User: The target is a response regulatory domain-containing protein from the Bacteroidota/Chlorobiota group.

Target sequence: MKKLLIVDDEKDYLNSLVVSLRKKFDITFATNYSSALGELQKGVDIALIDIRLVKNDEKNIDGLKILEWIKMNKPEISAFIMSSYTEFSYAEHALNLGAKHFFKKPIDIISLTAILQEKG

Starting minibinder: QELSEEERRALFRLYQTAAVKEFAEKTGMSEEEAREEVPFYESTFERILEIFGVDAIRSFVEN

Predicted structure:
Amino acid sequence: MKKLLIVDDEKDYLNSLVVSLRKKFDITFATNYSSALGELQKGVDIALIDIRLVKNDEKNIDGLKILEWIKMNKPEISAFIMSSYTEFSYAEHALNLGAKHFFKKPIDIISLTAILQEKG
Amino acid sequence: QELSEEERRALFRLYQTAAVKEFAEKTGMSEEEAREEVPFYESTFERILEIFGVDAIRSFVEN
Repeated sequence: MKKLLIVDDEKDYLNSLVVSLRKKFDITFATNYSSALGELQKGVDIALIDIRLVKNDEKNIDGLKILEWIKMNKPEISAFIMSSYTEFSYAEHALNLGAKHFFKKPIDIISLTAILQEKG
Repeated sequence: QELSEEERRALFRLYQTAAVKEFAEKTGMSEEEAREEVPFYESTFERILEIFGVDAIRSFVEN
């Protein structure tokens, strides 16, 4: 099974993704920028990263910074971005940084699993 | 969704303008800084159209 890192500061949603995906992936998770980098350095195959990782900070784009780190340091990792908002400029930026796909929450689990398996 | 080449180029230009403003507003940086941070490419715009659809982009640029 490929190793999947899920990065999201919303713990209930993070847990729901883990439950839904654990039959297909070896899952690790992080809730912030620093812990995400720690998990990335241990080695993963796929990363699914929320753009905002700081509660009540609508300007936070730590998820895009993690994506940039992956491009510079571990470009072999297949990276995916998710967001609660339709933010076209953020989607553009994520795709330019090498993200394989951009998901708008809520994400259909069947579609998510299929895309992660195909492009991960 | 099928756009003429002329229509696609026109929509791309409007999209660039709106997206730069969005990025600047959301991050708190200036539009000049936003243009440096996020270059807008036609090849990426084709991906954006596939993901979101033409109608969503038209609605976005009209505001």

All structures and binding effects here are computed predictions, not laboratory measurements.

The first round is F40H, in a binder loop where F40 rests against target S89 and E92. Characterise the binding outcome.

Model: Predicted binding improves, so this variant becomes the parent for further substitutions. H40 gives up S89 but still touches E92 and now hydrogen-bonds to it. A polar ring probably suits that carboxylate better. Other contacts shift too: binder Y15 gains a hydrogen bond to the backbone of target F88, while the backbone of binder Y41 loses its bond to E92.

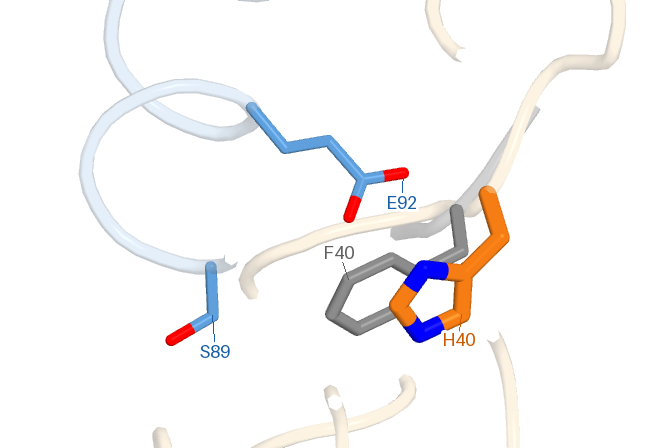
F40H, with the old side chain in gray, the new one in orange, and target S89 and E92 in blue. Throughout, dashed lines are the polar contacts of just the one model drawn; only those that persist from model to model count as bonds in the text.

User: Next come T44I and F60Y. Binder T44, in helix 3, touches target E92 and L95 and hydrogen-bonds to N96; binder F60, in helix 4, meets target F88. Would you keep the variant or drop it?

Model: Drop it; predicted binding suffers greatly. Both new side chains retain the packing, but I44 cannot hydrogen-bond to target N96, and binder Y41 loses touch with N96 too. Either the lost bond or the added hydroxyl on Y60 could be responsible.

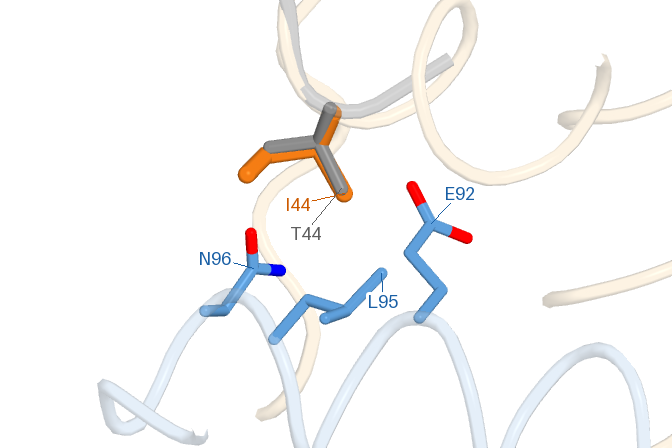
T44I beside target E92, L95 and N96.

User: Binder Y15, in helix 1, packs against and hydrogen-bonds to target F88 and E92. Binder I48, in helix 3, contacts target A91, E92 and L95. Does Y15V with I48S bind less or more avidly than the parent?

Model: Far less avidly, by prediction. No reliable bound arrangement emerges. Shrinking both side chains probably removes too much packing, though this round cannot separate their effects.

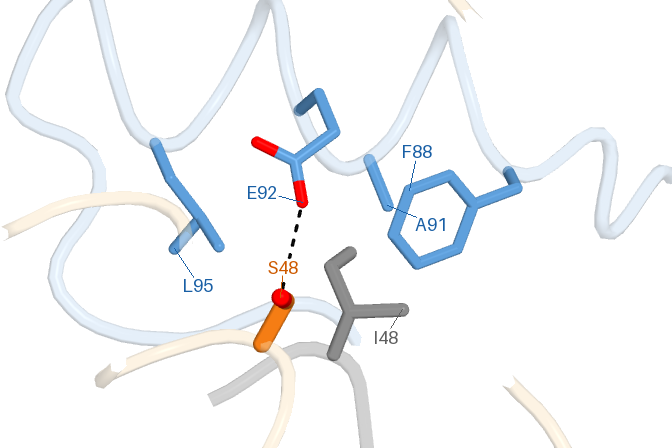
I48S with target F88, A91, E92 and L95.

User: Does binding survive I48S alone, at that same contact with target A91, E92 and L95?

Model: No, it is predicted to weaken sharply. S48 only grazes L95. A small polar serine seems unable to replace isoleucine's hydrophobic bulk against this target helix, even with binder Y15 in place.

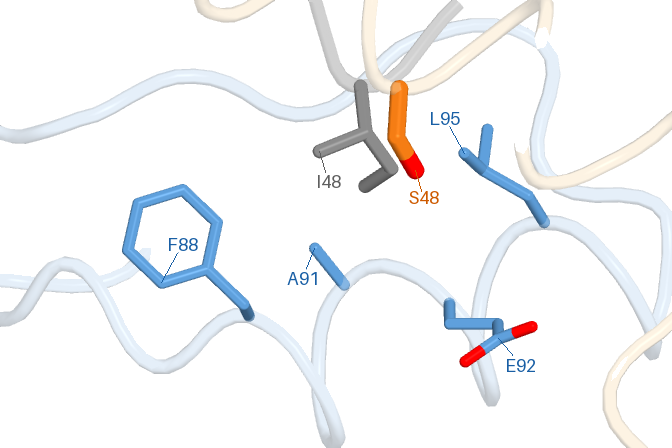
I48S near target F88, A91, E92 and L95.

User: Binder F52, in helix 3, lies among target T86, F88, A91, F102 and K104. Does F52Y bind more tightly or more loosely than the parent?

Model: More loosely, in the model. Y52 keeps F88, A91 and K104 but loses T86 and F102, and binder I51 parts from target H101. The hydroxyl may keep the ring from settling into this largely hydrophobic pocket.

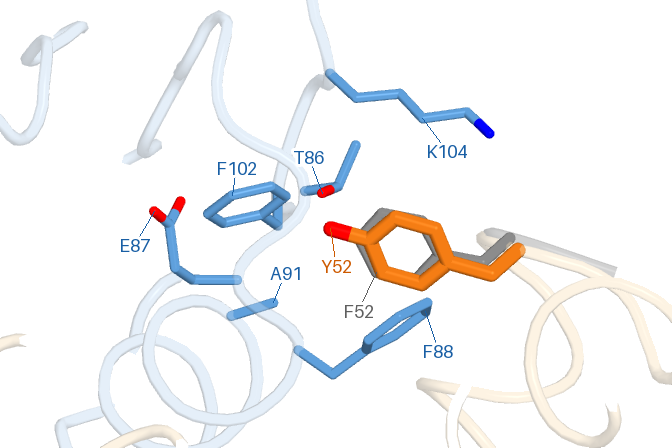
F52Y among target T86, E87, F88, A91, F102 and K104.

User: Does F52A, which takes the binder's ring out of that same pocket, strengthen binding?

Model: No, computed binding gets much weaker, and the binder cannot be placed with confidence. A methyl group presumably leaves the space by target F88 and F102 unfilled.

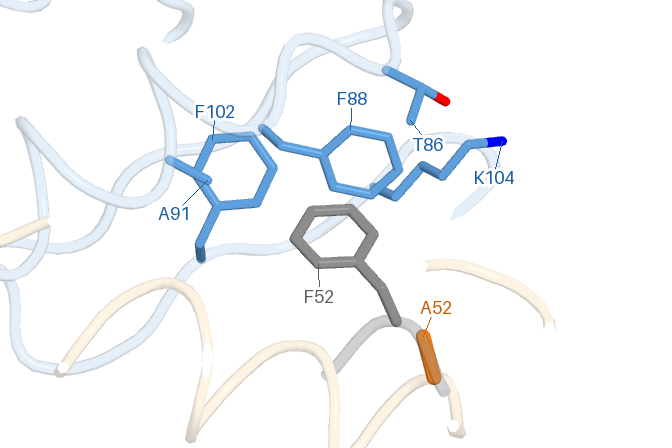
F52A laid onto the parent's pose, with target T86, F88, A91, F102 and K104.

User: Now F52Y, in that pocket, comes with E22L. Binder E22, in helix 1, touches target E87 and hydrogen-bonds to the backbone of F88 and S89 and to the S89 side chain. Characterise the outcome.

Model: Severely impaired binding is predicted, with no dependable pose. F52Y is already unfavorable alone, and leucine cannot make glutamate's hydrogen bonds, which plausibly adds to the damage.

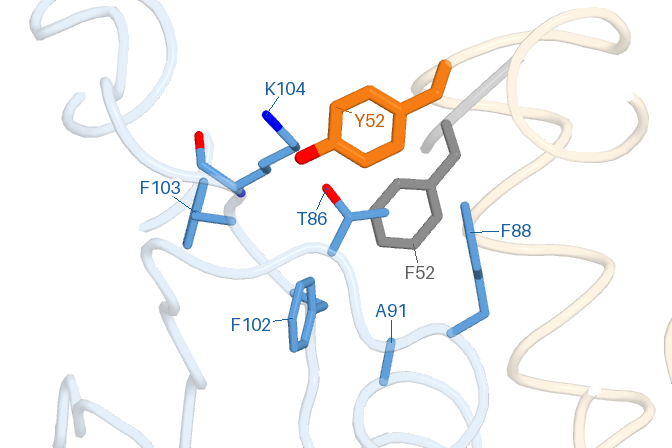
F52Y overlaid on the parent's pose, with target T86, F88, A91, F102, F103 and K104.

User: Binder I57, in helix 4, leans on target F88. Would you keep the I57V variant or drop it?

Model: Keep it; predicted binding improves, and it becomes the parent. V57 still touches F88, binder I48 now reaches F88 too, and binder E22 packs against target S89. Trimming a carbon while keeping the branch near the backbone may let the surrounding residues seat better.

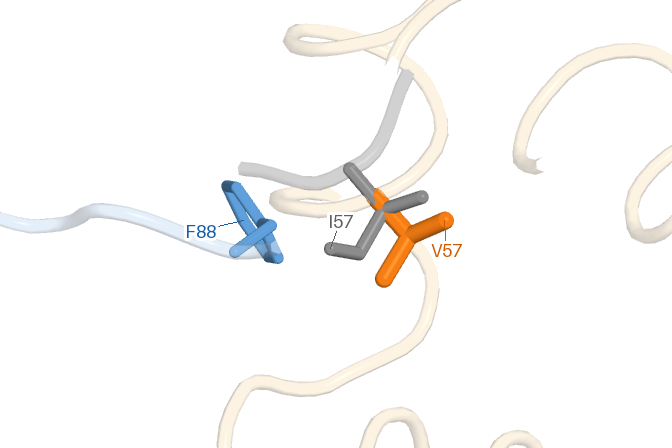
I57V next to target F88.

User: In this parent, binder F52 touches target T86, F88, A91 and F102. Does the F52W variant bind less or more avidly?

Model: Much less avidly, according to the prediction. W52 keeps F88, A91 and F102 and trades T86 for target K104. Those contacts hardly explain so large a loss; the double ring may simply be too bulky to fit well.

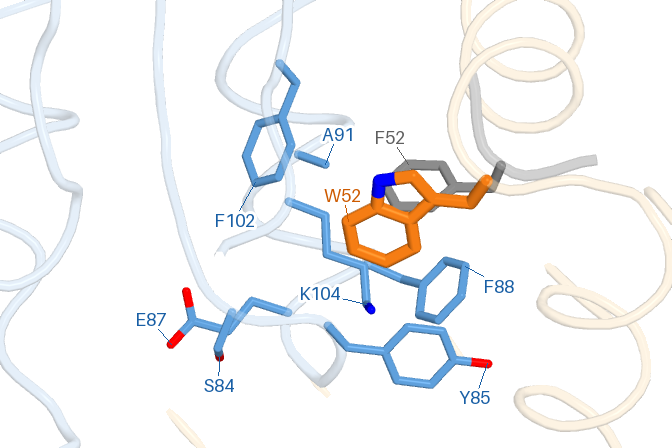
F52W with target S84, Y85, E87, F88, A91, F102 and K104.

User: This round pairs Y15F with V38L. Binder Y15 packs against target F88 and E92, hydrogen-bonding to both, and binder V38, in the loop, touches target E92 and H93. Does binding survive intact?

Model: Yes, and it is predicted to improve, so both substitutions join the parent. F15 keeps the packing without the hydrogen bonds. L38 retains E92 and H93 and adds target S89, which binder A19 now touches too, although binder I48 loses target A91. The longer leucine may cover the target helix better, but neither substitution can be credited alone.

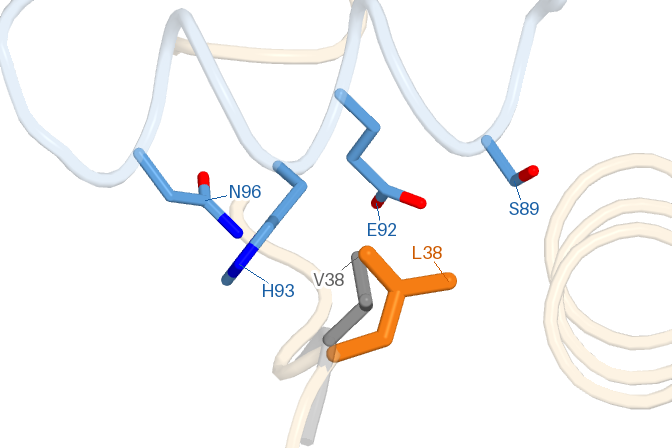
V38L alongside target S89, E92, H93 and N96.

User: Binder R47, in helix 3, hydrogen-bonds to target H101 and the backbone of K100. Does R47K bind more tightly or more loosely than the parent?

Model: Neither; it is predicted to bind about as well, and the parent keeps R47. K47 loses both bonds and lies against target L95 instead. The new packing may offset the loss, or those bonds may contribute little.

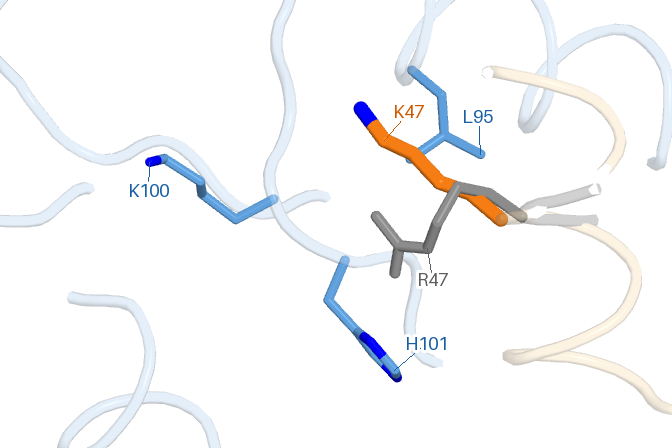
R47K near target L95, K100 and H101.

User: Binder F23, in helix 1, rests on target S89, Y90 and H93, and its backbone hydrogen-bonds to S89. Binder E37, in helix 2, just brushes H93. Does F23H with E37L strengthen binding?

Model: No, modelled binding gets far weaker. The binder takes a different pose, in which neither new residue stays in touch with the target. Losing the hydrophobic F23 ring is the likelier cause, given its broader contact, but the substitutions are not tested separately.

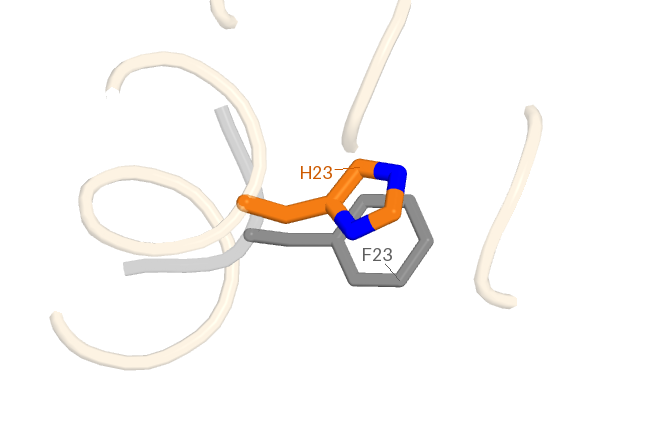
F23H, with the parent laid onto the new pose and no target residue close enough to draw.

User: Binder E25, in helix 1, has only a glancing contact with target K59. Characterise the binding outcome of E25M.

Model: Predicted binding is essentially unchanged, and the parent stays as it is. M25 makes no lasting contact with the target, which suggests that this position is peripheral and its charge matters little.

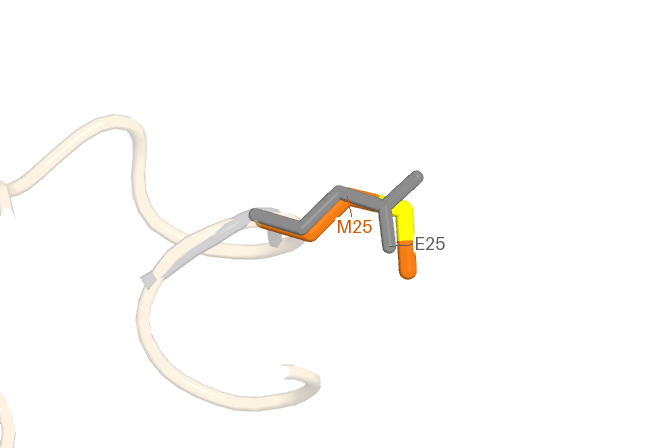
E25M, with no target residue near enough to show.

User: The backbone of binder P39, in the loop, hydrogen-bonds to target N96. Would you keep the P39G variant or drop it?

Model: Drop it; computed binding suffers. G39 only skims target E92 and N96. The backbone of binder L38 takes over the bond to N96, but binder L38, H40 and I48 all lose their packing against E92. Proline's rigidity probably holds the loop in a shape that flexible glycine cannot maintain.

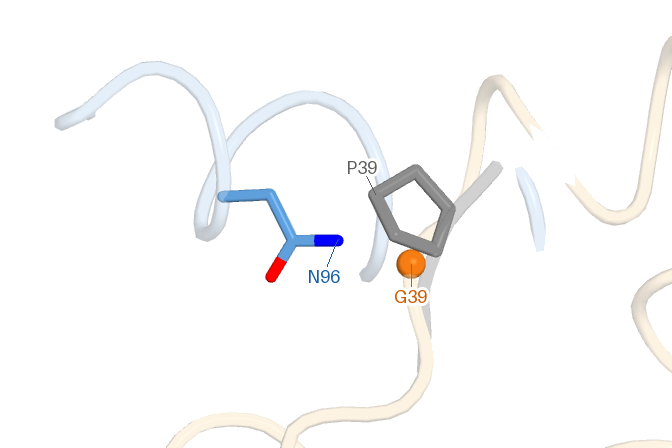
P39G beside target N96.

User: Binder E22 sits against target E87 and S89, with hydrogen bonds to the F88 and S89 backbone and the S89 side chain. Does E22K bind less or more avidly than the parent?

Model: Far less avidly, in the model, and no trustworthy pose is found. Glutamate appears to cap the start of the target helix by accepting hydrogen bonds from exposed backbone amides. Positively charged lysine cannot do that, any more than leucine can.

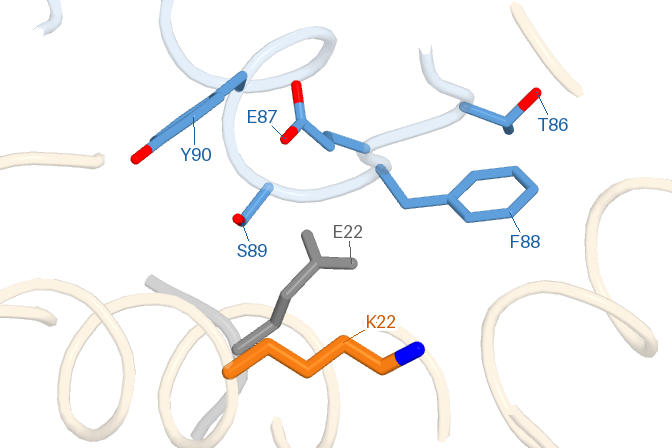
E22K laid onto the parent's pose, with target T86, E87, F88, S89 and Y90.

User: Binder K26, in helix 1, forms a salt bridge with target E87, touches Y90 and lies near the like-charged R52. Binder R47 bonds to target K100 and H101. Does binding survive K26Q with R47S intact?

Model: No, it is predicted to weaken greatly, and the pose changes. Q26 has no stable contact, while S47 touches target H101 and hydrogen-bonds to the F102 backbone. Since R47K sheds the arginine's bonds without clear cost, the lost salt bridge is a plausible cause. However, position 47 could instead need the length or positive charge that lysine preserves.

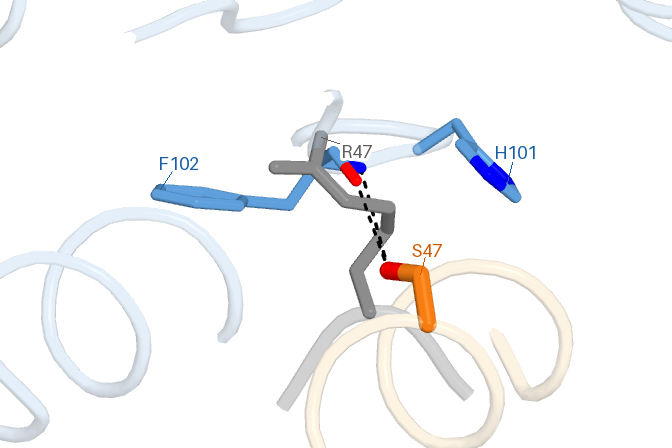
R47S with target H101 and F102, the parent laid onto the new pose.

User: Binder V57 touches target F88. Does V57L bind more tightly or more loosely than the parent?

Model: Much more loosely, by prediction. L57 keeps no consistent contact with the target, and binder I48 also loses F88. Valine and isoleucine both branch near the backbone and both touch F88, whereas leucine branches farther out, so shape probably matters here as well as size.

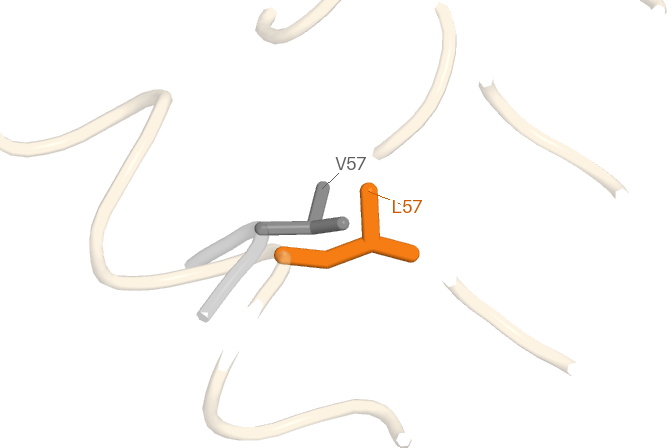
V57L, with the parent overlaid on the new pose and no target residue close enough to draw.

User: Which design comes out best overall?

Model: The one carrying Y15F, V38L, F40H and I57V. It is predicted to bind far better than the starting design, and its interface is modelled with confidence.

Final sequence: QELSEEERRALFRLFQTAAVKEFAEKTGMSEEEAREELPHYESTFERILEIFGVDAVRSFVEN

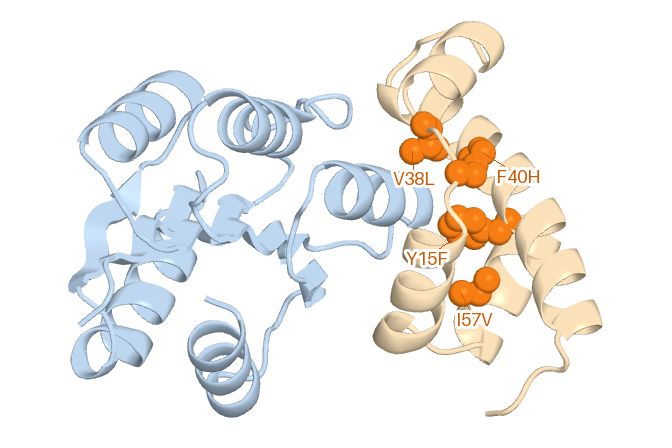
The final complex, with the target in pale blue, the binder in pale orange and the side chains that differ from the start as orange spheres.

User: What does this target want from a binder?

Model: The predictions favor closely fitted hydrophobic side chains around target F88 and F102. On the binder, that means phenylalanine at 52, isoleucine rather than serine at 48, and compact valine at 57, with F15 and F60 also meeting F88. Along the target helix, they favor histidine at binder position 40 to bond with target E92, and proline at 39, probably to steady the loop.

They also favor glutamate at binder position 22, accepting hydrogen bonds from target F88 and S89. Binder F23 and L38 against target S89 and H93, binder K26 paired with target E87, and binder T44 bonded to target N96 all look worth keeping, although that evidence comes from paired substitutions. There is some freedom at binder position 25, which accepts methionine, and at 47, which accepts lysine.

The binder changes to avoid, by these predictions, are shrinking, enlarging or adding a hydroxyl to the side chain at 52, reversing the charge at 22, and placing serine at 48, glycine at 39 or leucine at 57.